The target is a bacterial esterase of the alpha/beta hydrolase family, possibly a single domain of a longer protein. Enzymes of this family typically use a serine, a histidine and an acidic residue for catalysis.

Target sequence: MLPLITQGCRRLARLAAAVLPTLAVGCANGANGAATAPTTPPAPYPVGLSDHSLTVAGVARQYRVHVPTALAGAPRAIVLVLHGGGGAGLDVANTGAHPLSVFRTVADRERFVVVYPGGLPATDGNVGWVDCRRDNRNGTTADDEGFLAALIERVRAAYNLSASAVFMAGGSNGAMMTHAFAMARPDLVAGVATSSGSLAADPLPGACSAGATVPVPIVMVHGTADTQMPYAGGCVADLGGGCNRGRVVSAEATRDRWLRANGLIGVQPTVQVIDPVPNDGGPANRFDYAGPVPVQWWRLDGAGHTVASRSVLVAPNTLSGIQSRDIEFAEVAWAFFAARLR

The site is a groove lined by several separate segments: Gly84 to Gly87, the stretch from Val92 to Pro99, Ser172, the glycine-rich loop Val236 to Gly242 with nearby Arg245, and the segments His305 to Thr306 and Ser311 to Gln323. It mixes small residues, exposed backbone, greasy patches and a few polar or charged side chains.

The binder is a 91-residue minibinder.

Starting design: MSEELTPEEKILEGMDEALQALTALLYYTNKAINSDKFSKKEKKKLKKLAKKVKKLIKKLAKKIKKFIKKHGLDYHLYKEDGFIFVFAKIK

Co-folded model of the target and the binder:
Amino acid sequence: MLPLITQGCRRLARLAAAVLPTLAVGCANGANGAATAPTTPPAPYPVGLSDHSLTVAGVARQYRVHVPTALAGAPRAIVLVLHGGGGAGLDVANTGAHPLSVFRTVADRERFVVVYPGGLPATDGNVGWVDCRRDNRNGTTADDEGFLAALIERVRAAYNLSASAVFMAGGSNGAMMTHAFAMARPDLVAGVATSSGSLAADPLPGACSAGATVPVPIVMVHGTADTQMPYAGGCVADLGGGCNRGRVVSAEATRDRWLRANGLIGVQPTVQVIDPVPNDGGPANRFDYAGPVPVQWWRLDGAGHTVASRSVLVAPNTLSGIQSRDIEFAEVAWAFFAARLR
Amino acid sequence: MSEELTPEEKILEGMDEALQALTALLYYTNKAINSDKFSKKEKKKLKKLAKKVKKLIKKLAKKIKKFIKKHGLDYHLYKEDGFIFVFAKIK
Repeated sequence: MLPLITQGCRRLARLAAAVLPTLAVGCANGANGAATAPTTPPAPYPVGLSDHSLTVAGVARQYRVHVPTALAGAPRAIVLVLHGGGGAGLDVANTGAHPLSVFRTVADRERFVVVYPGGLPATDGNVGWVDCRRDNRNGTTADDEGFLAALIERVRAAYNLSASAVFMAGGSNGAMMTHAFAMARPDLVAGVATSSGSLAADPLPGACSAGATVPVPIVMVHGTADTQMPYAGGCVADLGGGCNRGRVVSAEATRDRWLRANGLIGVQPTVQVIDPVPNDGGPANRFDYAGPVPVQWWRLDGAGHTVASRSVLVAPNTLSGIQSRDIEFAEVAWAFFAARLR
Repeated sequence: MSEELTPEEKILEGMDEALQALTALLYYTNKAINSDKFSKKEKKKLKKLAKKVKKLIKKLAKKIKKFIKKHGLDYHLYKEDGFIFVFAKIK
């Protein structure tokens, strides 16, 4: 009598389709926080937008994946798109729900996979990231770096892509986490894009405090009238008042830190002024700091906190100000990322 | 988002404007509570106001969500750090 037949479940180290079956497959908990390395590459994701979970160090983490509808063969890249702090973080992936959803539209045209990782609840009930802010009283304690690293490896293995084809973008709290991840794990991303997120003024120890020590290609976008992630630095806005979400350095100090990391101090940028939409506050100013590891910086004159978009819009208001319509953040990010794929 | 709006979209824009005004009131009320410019007695009144305003924001956000669904509008509520946005996709 074969004692192994009753188990029927095989997390075998071998590349065998026979592990797919019925009841025995109940043992195929793919998430490996604990140790089991599969010998079979992870399956590709379904076409379109789909919901997934990954267990990392015993914690179930949620994410969404968008696979282009017309994808033929391997995708060109994987782009992780990190939501801001909020109770409905993964909803940014829903078509038209947020300017960050436009990455899916760009992906359908440009043939890359988009990944929307979900943060965990903070003490105030909103989902967020451990994004270097030591003084964030409403922060989380999750291992977001470990989650994002494991997620990158899972998704790129499914498509047999190297880290040279992996990119990360984020808005607000997700932009802060994008900075944090690029500083901690420059080995896992080929470039990053941030909207309305700056470096922590009082960073957590470790990679956060050390700052960027390895050059990373980066594009940064910030509105000069942003009072929620203050352009000039200071307290991140909190609807409860006070300074409970910690402090950031200025947008320009954030840019300068990356210029230093990338060896671009003293480089004269090329400057382009873009103002295709009158009455959206002012022009978008593009600064290109050329080099082996470039920095691109966008100063959106008169724009507030909302991610710039030409297609997913919010009305001006007293607190968030005017949304720039001069650019589409997802298009700016992808144009920058695509240049890295040579 | 203004000149070509349907009647339903105009009502939604009005509700969103009211939502944003209530949110601004809550924000500045909470800033006043956290400042040194008001007495302990005044801060107690401000805290009561903030609680009322917070309830109104919640009710109005629910009404906006229901109105969007009822009329099949391509508008989306997104909450970020307690702030509520109403995004519209260009038709």

Its first helix lies along target Leu239, Gly240 and Leu319, with Asn30 and Asn34 hydrogen-bonding to the loop backbone. Its two strands, residues 76 to 90, fill the rest of the groove. All structures are modelled, and each change in binding is a structure prediction model's scoring of the interface, not a measurement.

The first step combines Tyr78Val and Asp81Ser. In the starting design, Tyr78 on the first strand packs against target Val92 and His98, while Asp81, in the turn between the strands, forms a salt bridge with target Arg245 and a backbone-to-backbone hydrogen bond with Gly85. The pair is strongly disfavored by the calculation, and the starting design remains the working design. The model gives no reliable placement for either new residue. A likely factor is the loss of both an aromatic ring and a negative charge, but the two effects cannot be separated.

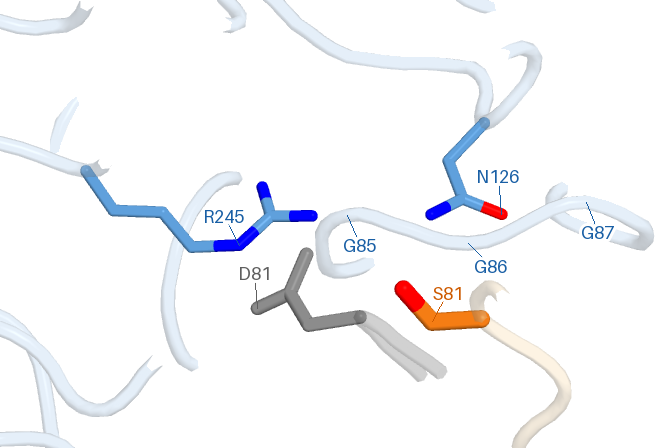
Asp81Ser modelled in the earlier pose, with the old side chain in gray, the new one in orange and target residues Gly85, Gly86, Gly87, Asn126 and Arg245 in blue. Here and below, any dashes link polar atoms that lie close in one sampled model; only those that persist from model to model count as bonds in the text.

The second step pairs Phe83Trp with Ile90Leu. Phe83 sits on the second strand against target Leu239 and Leu319; Ile90, near the binder's end, packs on Ser311 and Leu313 and pairs with Ser311 through its backbone. The calculation disfavors this combination by a wide margin, so neither mutation is kept. Trp83 keeps its neighbors and adds Gln228, but Leu90 loses Leu313 and the backbone bond. That loss may contribute, though the pair leaves each share open.

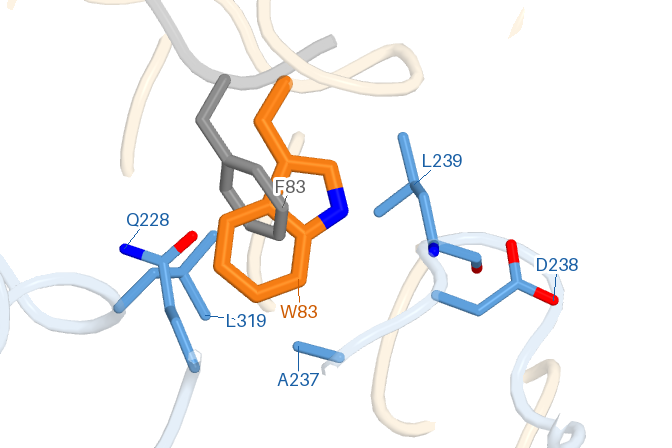
Phe83Trp beside target residues Gln228, Ala237, Asp238, Leu239 and Leu319.

The third step is a single mutation, Lys89Leu. Lys89, on the second strand, packs against target Thr95 and Gly96. The change is favored by the calculation, and Leu89 enters the working design. The modelled contacts do not explain the gain: Leu89 keeps Gly96 but loses Thr95, and Phe85 loses Ser320. Possibly an uncharged, greasy side chain simply suits this spot better than a lysine.

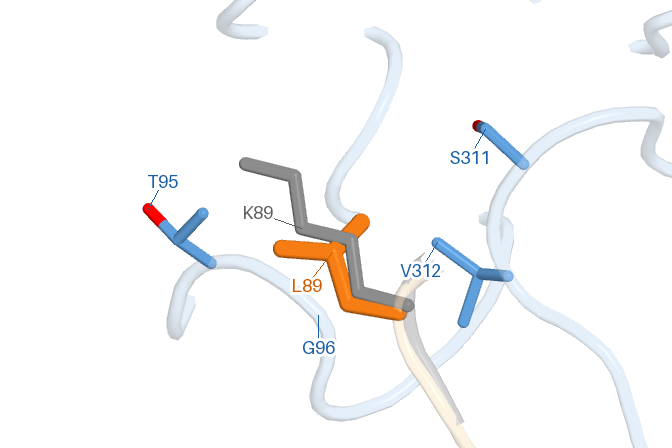
Lys89Leu near target residues Thr95, Gly96, Ser311 and Val312.

The fourth step joins Asn30Glu and Tyr78Arg. Asn30, on the helix, hydrogen-bonds through its side chain to the backbone of target Leu239 and packs on Gly240; Tyr78 still rests on Val92 and His98. Together they are heavily disfavored by the calculation, and the working design is unchanged. Neither new residue is placed with confidence. Both mutations introduce charge where a neutral side chain had been, which may be poorly tolerated here.

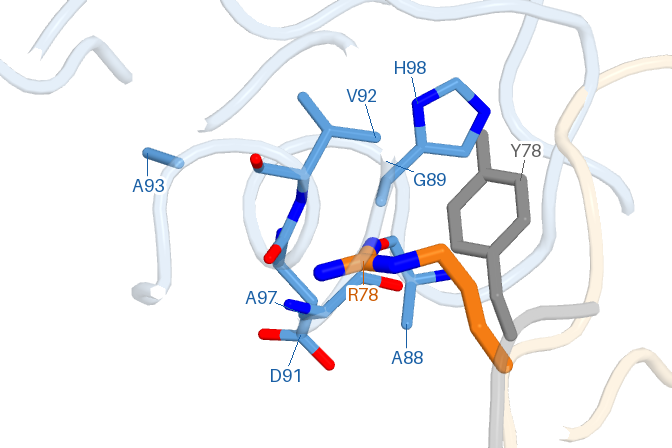
Tyr78Arg modelled in the earlier pose, near target residues Ala88, Gly89, Asp91, Val92, Ala93, Ala97 and His98.

The fifth step makes Asp81Asn and Phe85Gln. Asp81 has its salt bridge to target Arg245, and Phe85 on the second strand packs on Val314. The calculation favors the pair, and both mutations are carried forward. Asn81 now hydrogen-bonds to Arg245 and to the backbone of Ala237, and its own backbone pairs with Gly85 and Leu239. Gln85 keeps Val314 and gains a hydrogen bond to Thr306, while Phe83 also reaches Gln228 and Ala237. The added polar contacts probably help, but the credit cannot be divided.

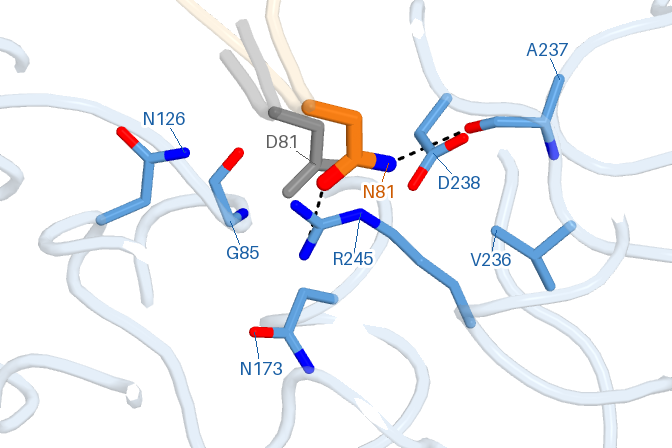
Asp81Asn with target residues Gly85, Asn126, Asn173, Val236, Ala237, Asp238 and Arg245.

The sixth step combines Asn81Tyr with Ala88Phe. Asn81 has the hydrogen bonds just described; Ala88, on the second strand, touches the target mainly through a backbone-to-backbone bond with Leu313. The calculation is indifferent to the pair, and the working design stands. Tyr81 loses the side-chain bonds to Arg245 and Ala237 but gains one to Arg133, and Phe88 adds packing on Leu313 and Val314. Gains and losses may roughly cancel.

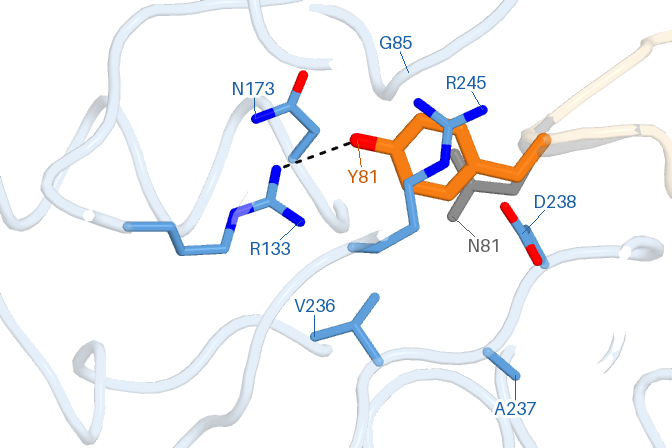
Asn81Tyr with target residues Gly85, Arg133, Asn173, Val236, Ala237, Asp238 and Arg245.

The seventh step is Phe87Asn alone. Phe87, on the second strand, has the broadest set of contacts in the binder: target Ala97, His98, Pro99, Thr306, Val312, Leu313 and Val314. This mutation is strongly disfavored by the calculation and is dropped. Asn87 packs only on Ala97 and hydrogen-bonds to its backbone. One polar bond is probably poor payment for a lost greasy ring.

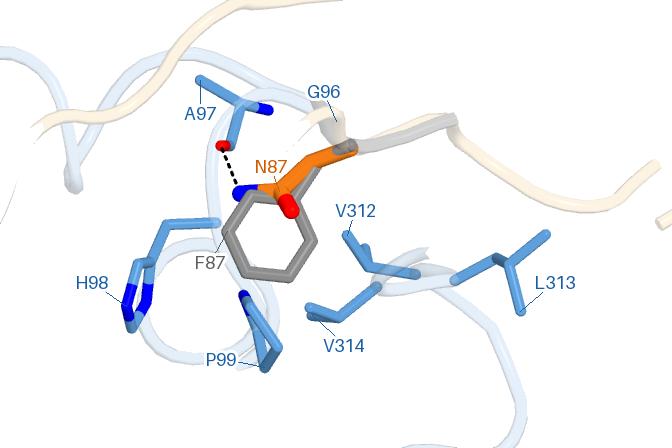
Phe87Asn with target residues Gly96, Ala97, His98, Pro99, Val312, Leu313 and Val314.

The eighth step tries Phe87Tyr with Ala88Gly. Phe87 fills the same greasy pocket, and Ala88 keeps its backbone bond to target Leu313. The pair is disfavored by the calculation, and the working design is retained. Tyr87 holds most of the pocket but loses Ala97 and Thr306; Gly88 preserves the backbone bond; Leu89 loses Gly96 and Ser311. The extra hydroxyl in a greasy setting may be a cost, though Gly88 could share the blame.

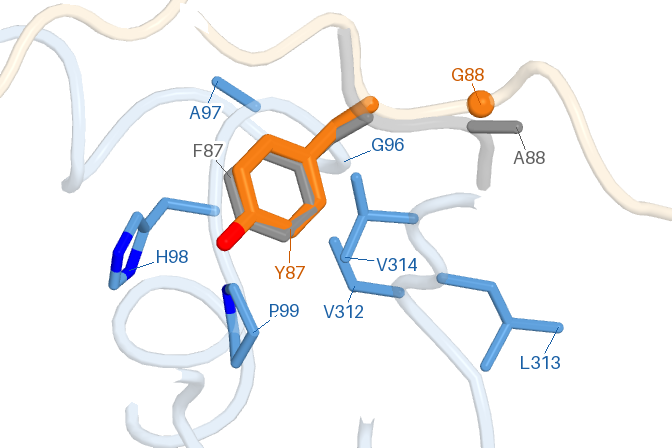
Phe87Tyr and Ala88Gly with target residues Gly96, Ala97, His98, Pro99, Val312, Leu313 and Val314.

The ninth step tests Phe83Trp by itself. In the working design Phe83 packs on target Gln228, Ala237, Asp238, Leu239 and Leu319. The calculation again disfavors tryptophan, and Phe83 stays. Trp83 keeps all of these except Asp238, but Asn81 loses its bonds to Ala237 and Leu239. The larger ring may crowd the neighboring turn.

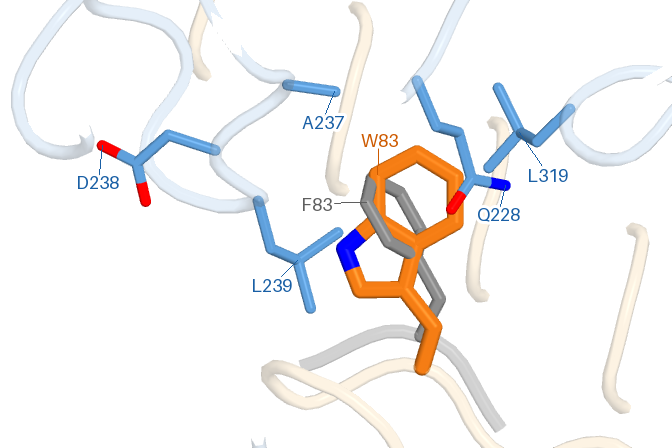
Phe83Trp in the current design, with target residues Gln228, Ala237, Asp238, Leu239 and Leu319.

The tenth step sets Asn30Gly beside Val86Ile. Asn30 hydrogen-bonds to the backbone of target Leu239, and Val86, on the second strand, makes only slight contact with Leu313 and Val314. The result is neither favored nor disfavored by the calculation, so the working design does not change. Gly30 has no side chain to make the bond and only grazes Gly240 and Gly241, and Ile86 touches no more than valine did. Asn30's bond may therefore matter little, unless Ile86 offsets its loss.

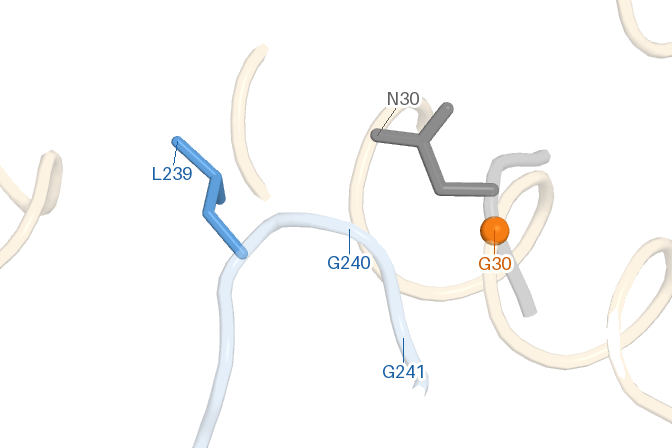
Asn30Gly with target residues Leu239, Gly240 and Gly241.

The eleventh step brings Tyr78Lys and Phe87Leu together. Tyr78 packs on target Val92 and His98, and Phe87 fills its pocket around Pro99 and Leu313. This pair is disfavored by the calculation to a large degree, and both aromatics remain. No dependable pose emerges for either replacement. Losing two rings at once is a plausible cause, without showing which matters more.

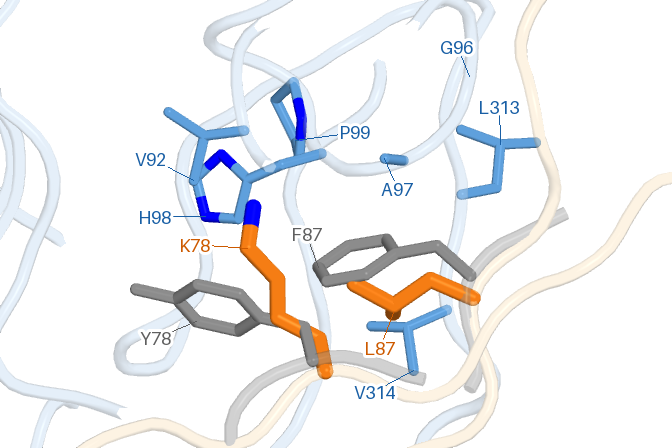
Tyr78Lys and Phe87Leu modelled in the earlier pose, with target residues Val92, Gly96, Ala97, His98, Pro99, Leu313 and Val314.

The twelfth step makes Tyr78Thr and Asn81Leu. Tyr78 has its contacts with Val92 and His98, and Asn81 its hydrogen bonds around target Arg245 and Ala237. The calculation disfavors the pair severely, and the working design is kept. The whole binder shifts: Thr78 only brushes target Ala88 and Ala97, Leu81 only His305 and Ser320, and the helix loses contacts with Leu239 and Leu319. Leucine cannot replace asparagine's side-chain hydrogen bonds, which may be part of the reason.

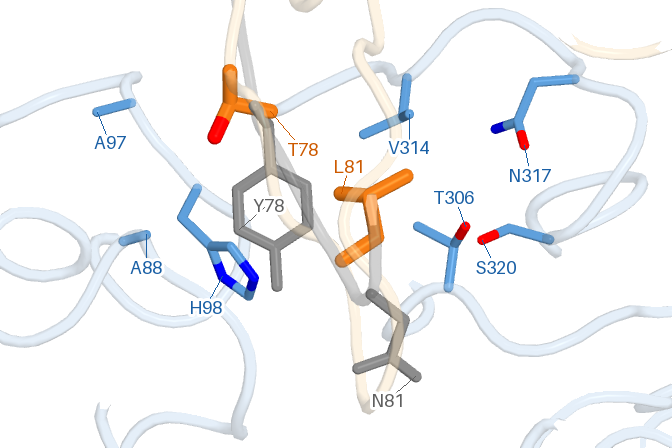
Tyr78Thr and Asn81Leu, the old binder laid onto the new pose, with target residues Ala88, Ala97, His98, Thr306, Val314, Asn317 and Ser320.

The thirteenth step is His76Glu. His76, at the start of the first strand, packs on target Gly96 and Ala97. It proves strongly disfavored by the calculation, and His76 is retained. The model does not place Glu76 reliably. An acidic side chain may suit this small, uncharged patch poorly.

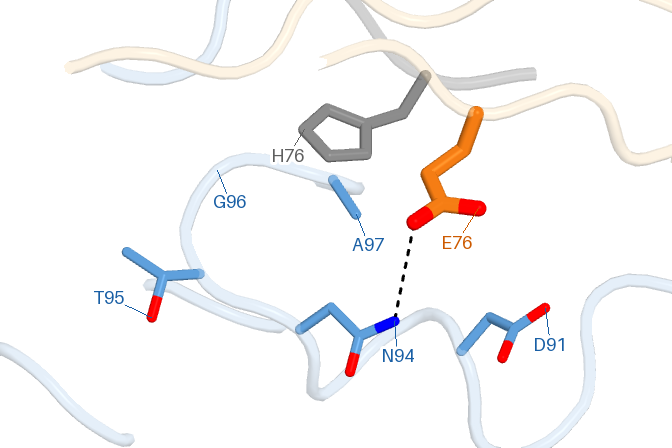
His76Glu near target residues Asp91, Asn94, Thr95, Gly96 and Ala97.

The fourteenth step is Ala88Tyr, at the binder position whose backbone pairs with target Leu313. The calculation sees essentially no difference, and alanine stays. Tyr88 keeps the backbone bond and adds packing on Leu313, while the binder's Tyr78 gains contact with the target's own Ala88. The added contact seems to bring no predicted benefit, perhaps because the backbone bond matters most here.

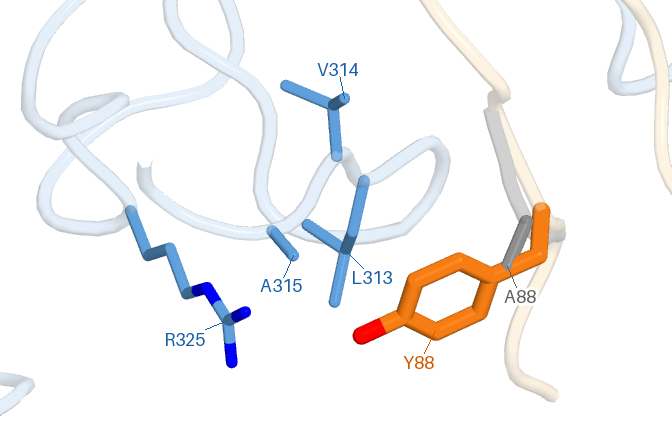
Ala88Tyr with target residues Leu313, Val314, Ala315 and Arg325.

The fifteenth step is Phe87Met, again at the residue that packs from target Ala97 to Val314. The mutation is disfavored by the calculation, and by a large margin, so Phe87 remains. Met87 keeps only Ala97, Val312 and Val314, and Asn81 loses its side-chain bond to Ala237. Methionine is greasy but not aromatic, which suggests that the ring itself matters.

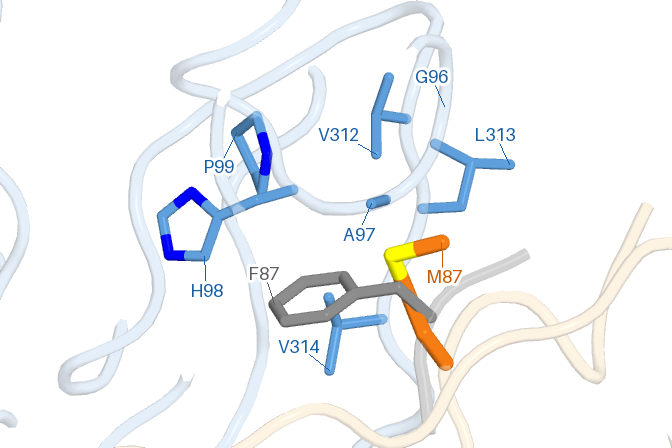
Phe87Met with target residues Gly96, Ala97, His98, Pro99, Val312, Leu313 and Val314.

The sixteenth step is Glu80Arg. Glu80, at the end of the first strand, hydrogen-bonds to target Ser172 and His305 and packs on Gly85. The reversal of charge is strongly disfavored by the calculation, and Glu80 is kept. Arg80 has no trustworthy placement. The likely reason is that a positive side chain cannot stand in for the acid beside His305.

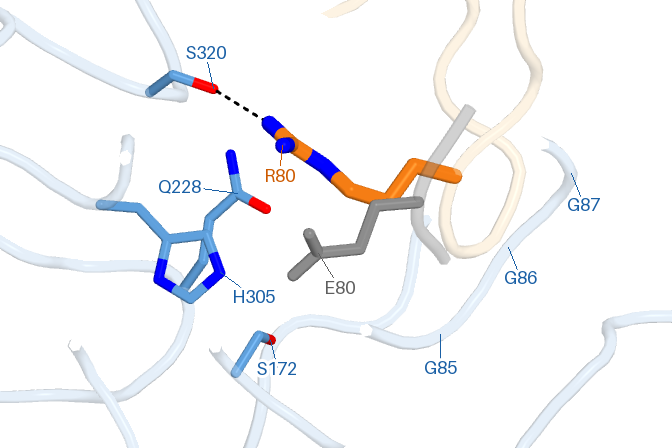
Glu80Arg with target residues Gly85, Gly86, Gly87, Ser172, Gln228, His305 and Ser320.

The best design overall is therefore the starting one with Lys89Leu, Asp81Asn and Phe85Gln. The calculation favors it by a wide margin over the start, with a confidently modelled interface; whether it binds in reality is unknown.

Final design: MSEELTPEEKILEGMDEALQALTALLYYTNKAINSDKFSKKEKKKLKKLAKKVKKLIKKLAKKIKKFIKKHGLDYHLYKENGFIQVFALIK

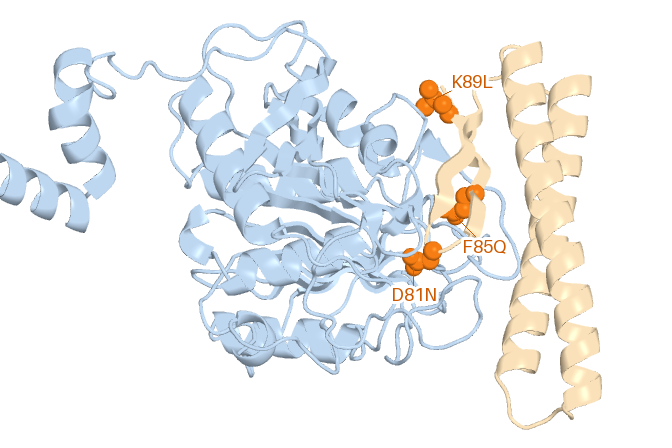
The whole final complex, target in pale blue and binder in pale orange, with the side chains that differ from the start shown as orange spheres.

For this target, the predictions favor a binder whose second strand puts a phenylalanine at position 87, in the pocket between Ala97 and Val314. Asparagine and methionine each fail there alone; tyrosine and leucine also fare worse, though in pairs. Position 83 wants phenylalanine rather than tryptophan. Position 80 wants an acid facing Ser172 and His305, not a positive charge, and position 76 favors histidine over glutamate. Tyrosine at 78 looks important, since valine, arginine, lysine and threonine all accompany large losses, but always alongside a second mutation. In the turn, asparagine at 81 is the best choice seen, together with glutamine at 85; tyrosine at 81 appears tolerable, while serine and leucine appear only in failing pairs. Leucine is preferred to lysine at 89. Position 88 is permissive: larger aromatics neither help nor hurt, so effort is better spent elsewhere. On the helix, Asn30 may be dispensable, but a glutamate there remains doubtful. Above all, the predictions advise against trading the strand's aromatic rings for small, polar or charged side chains.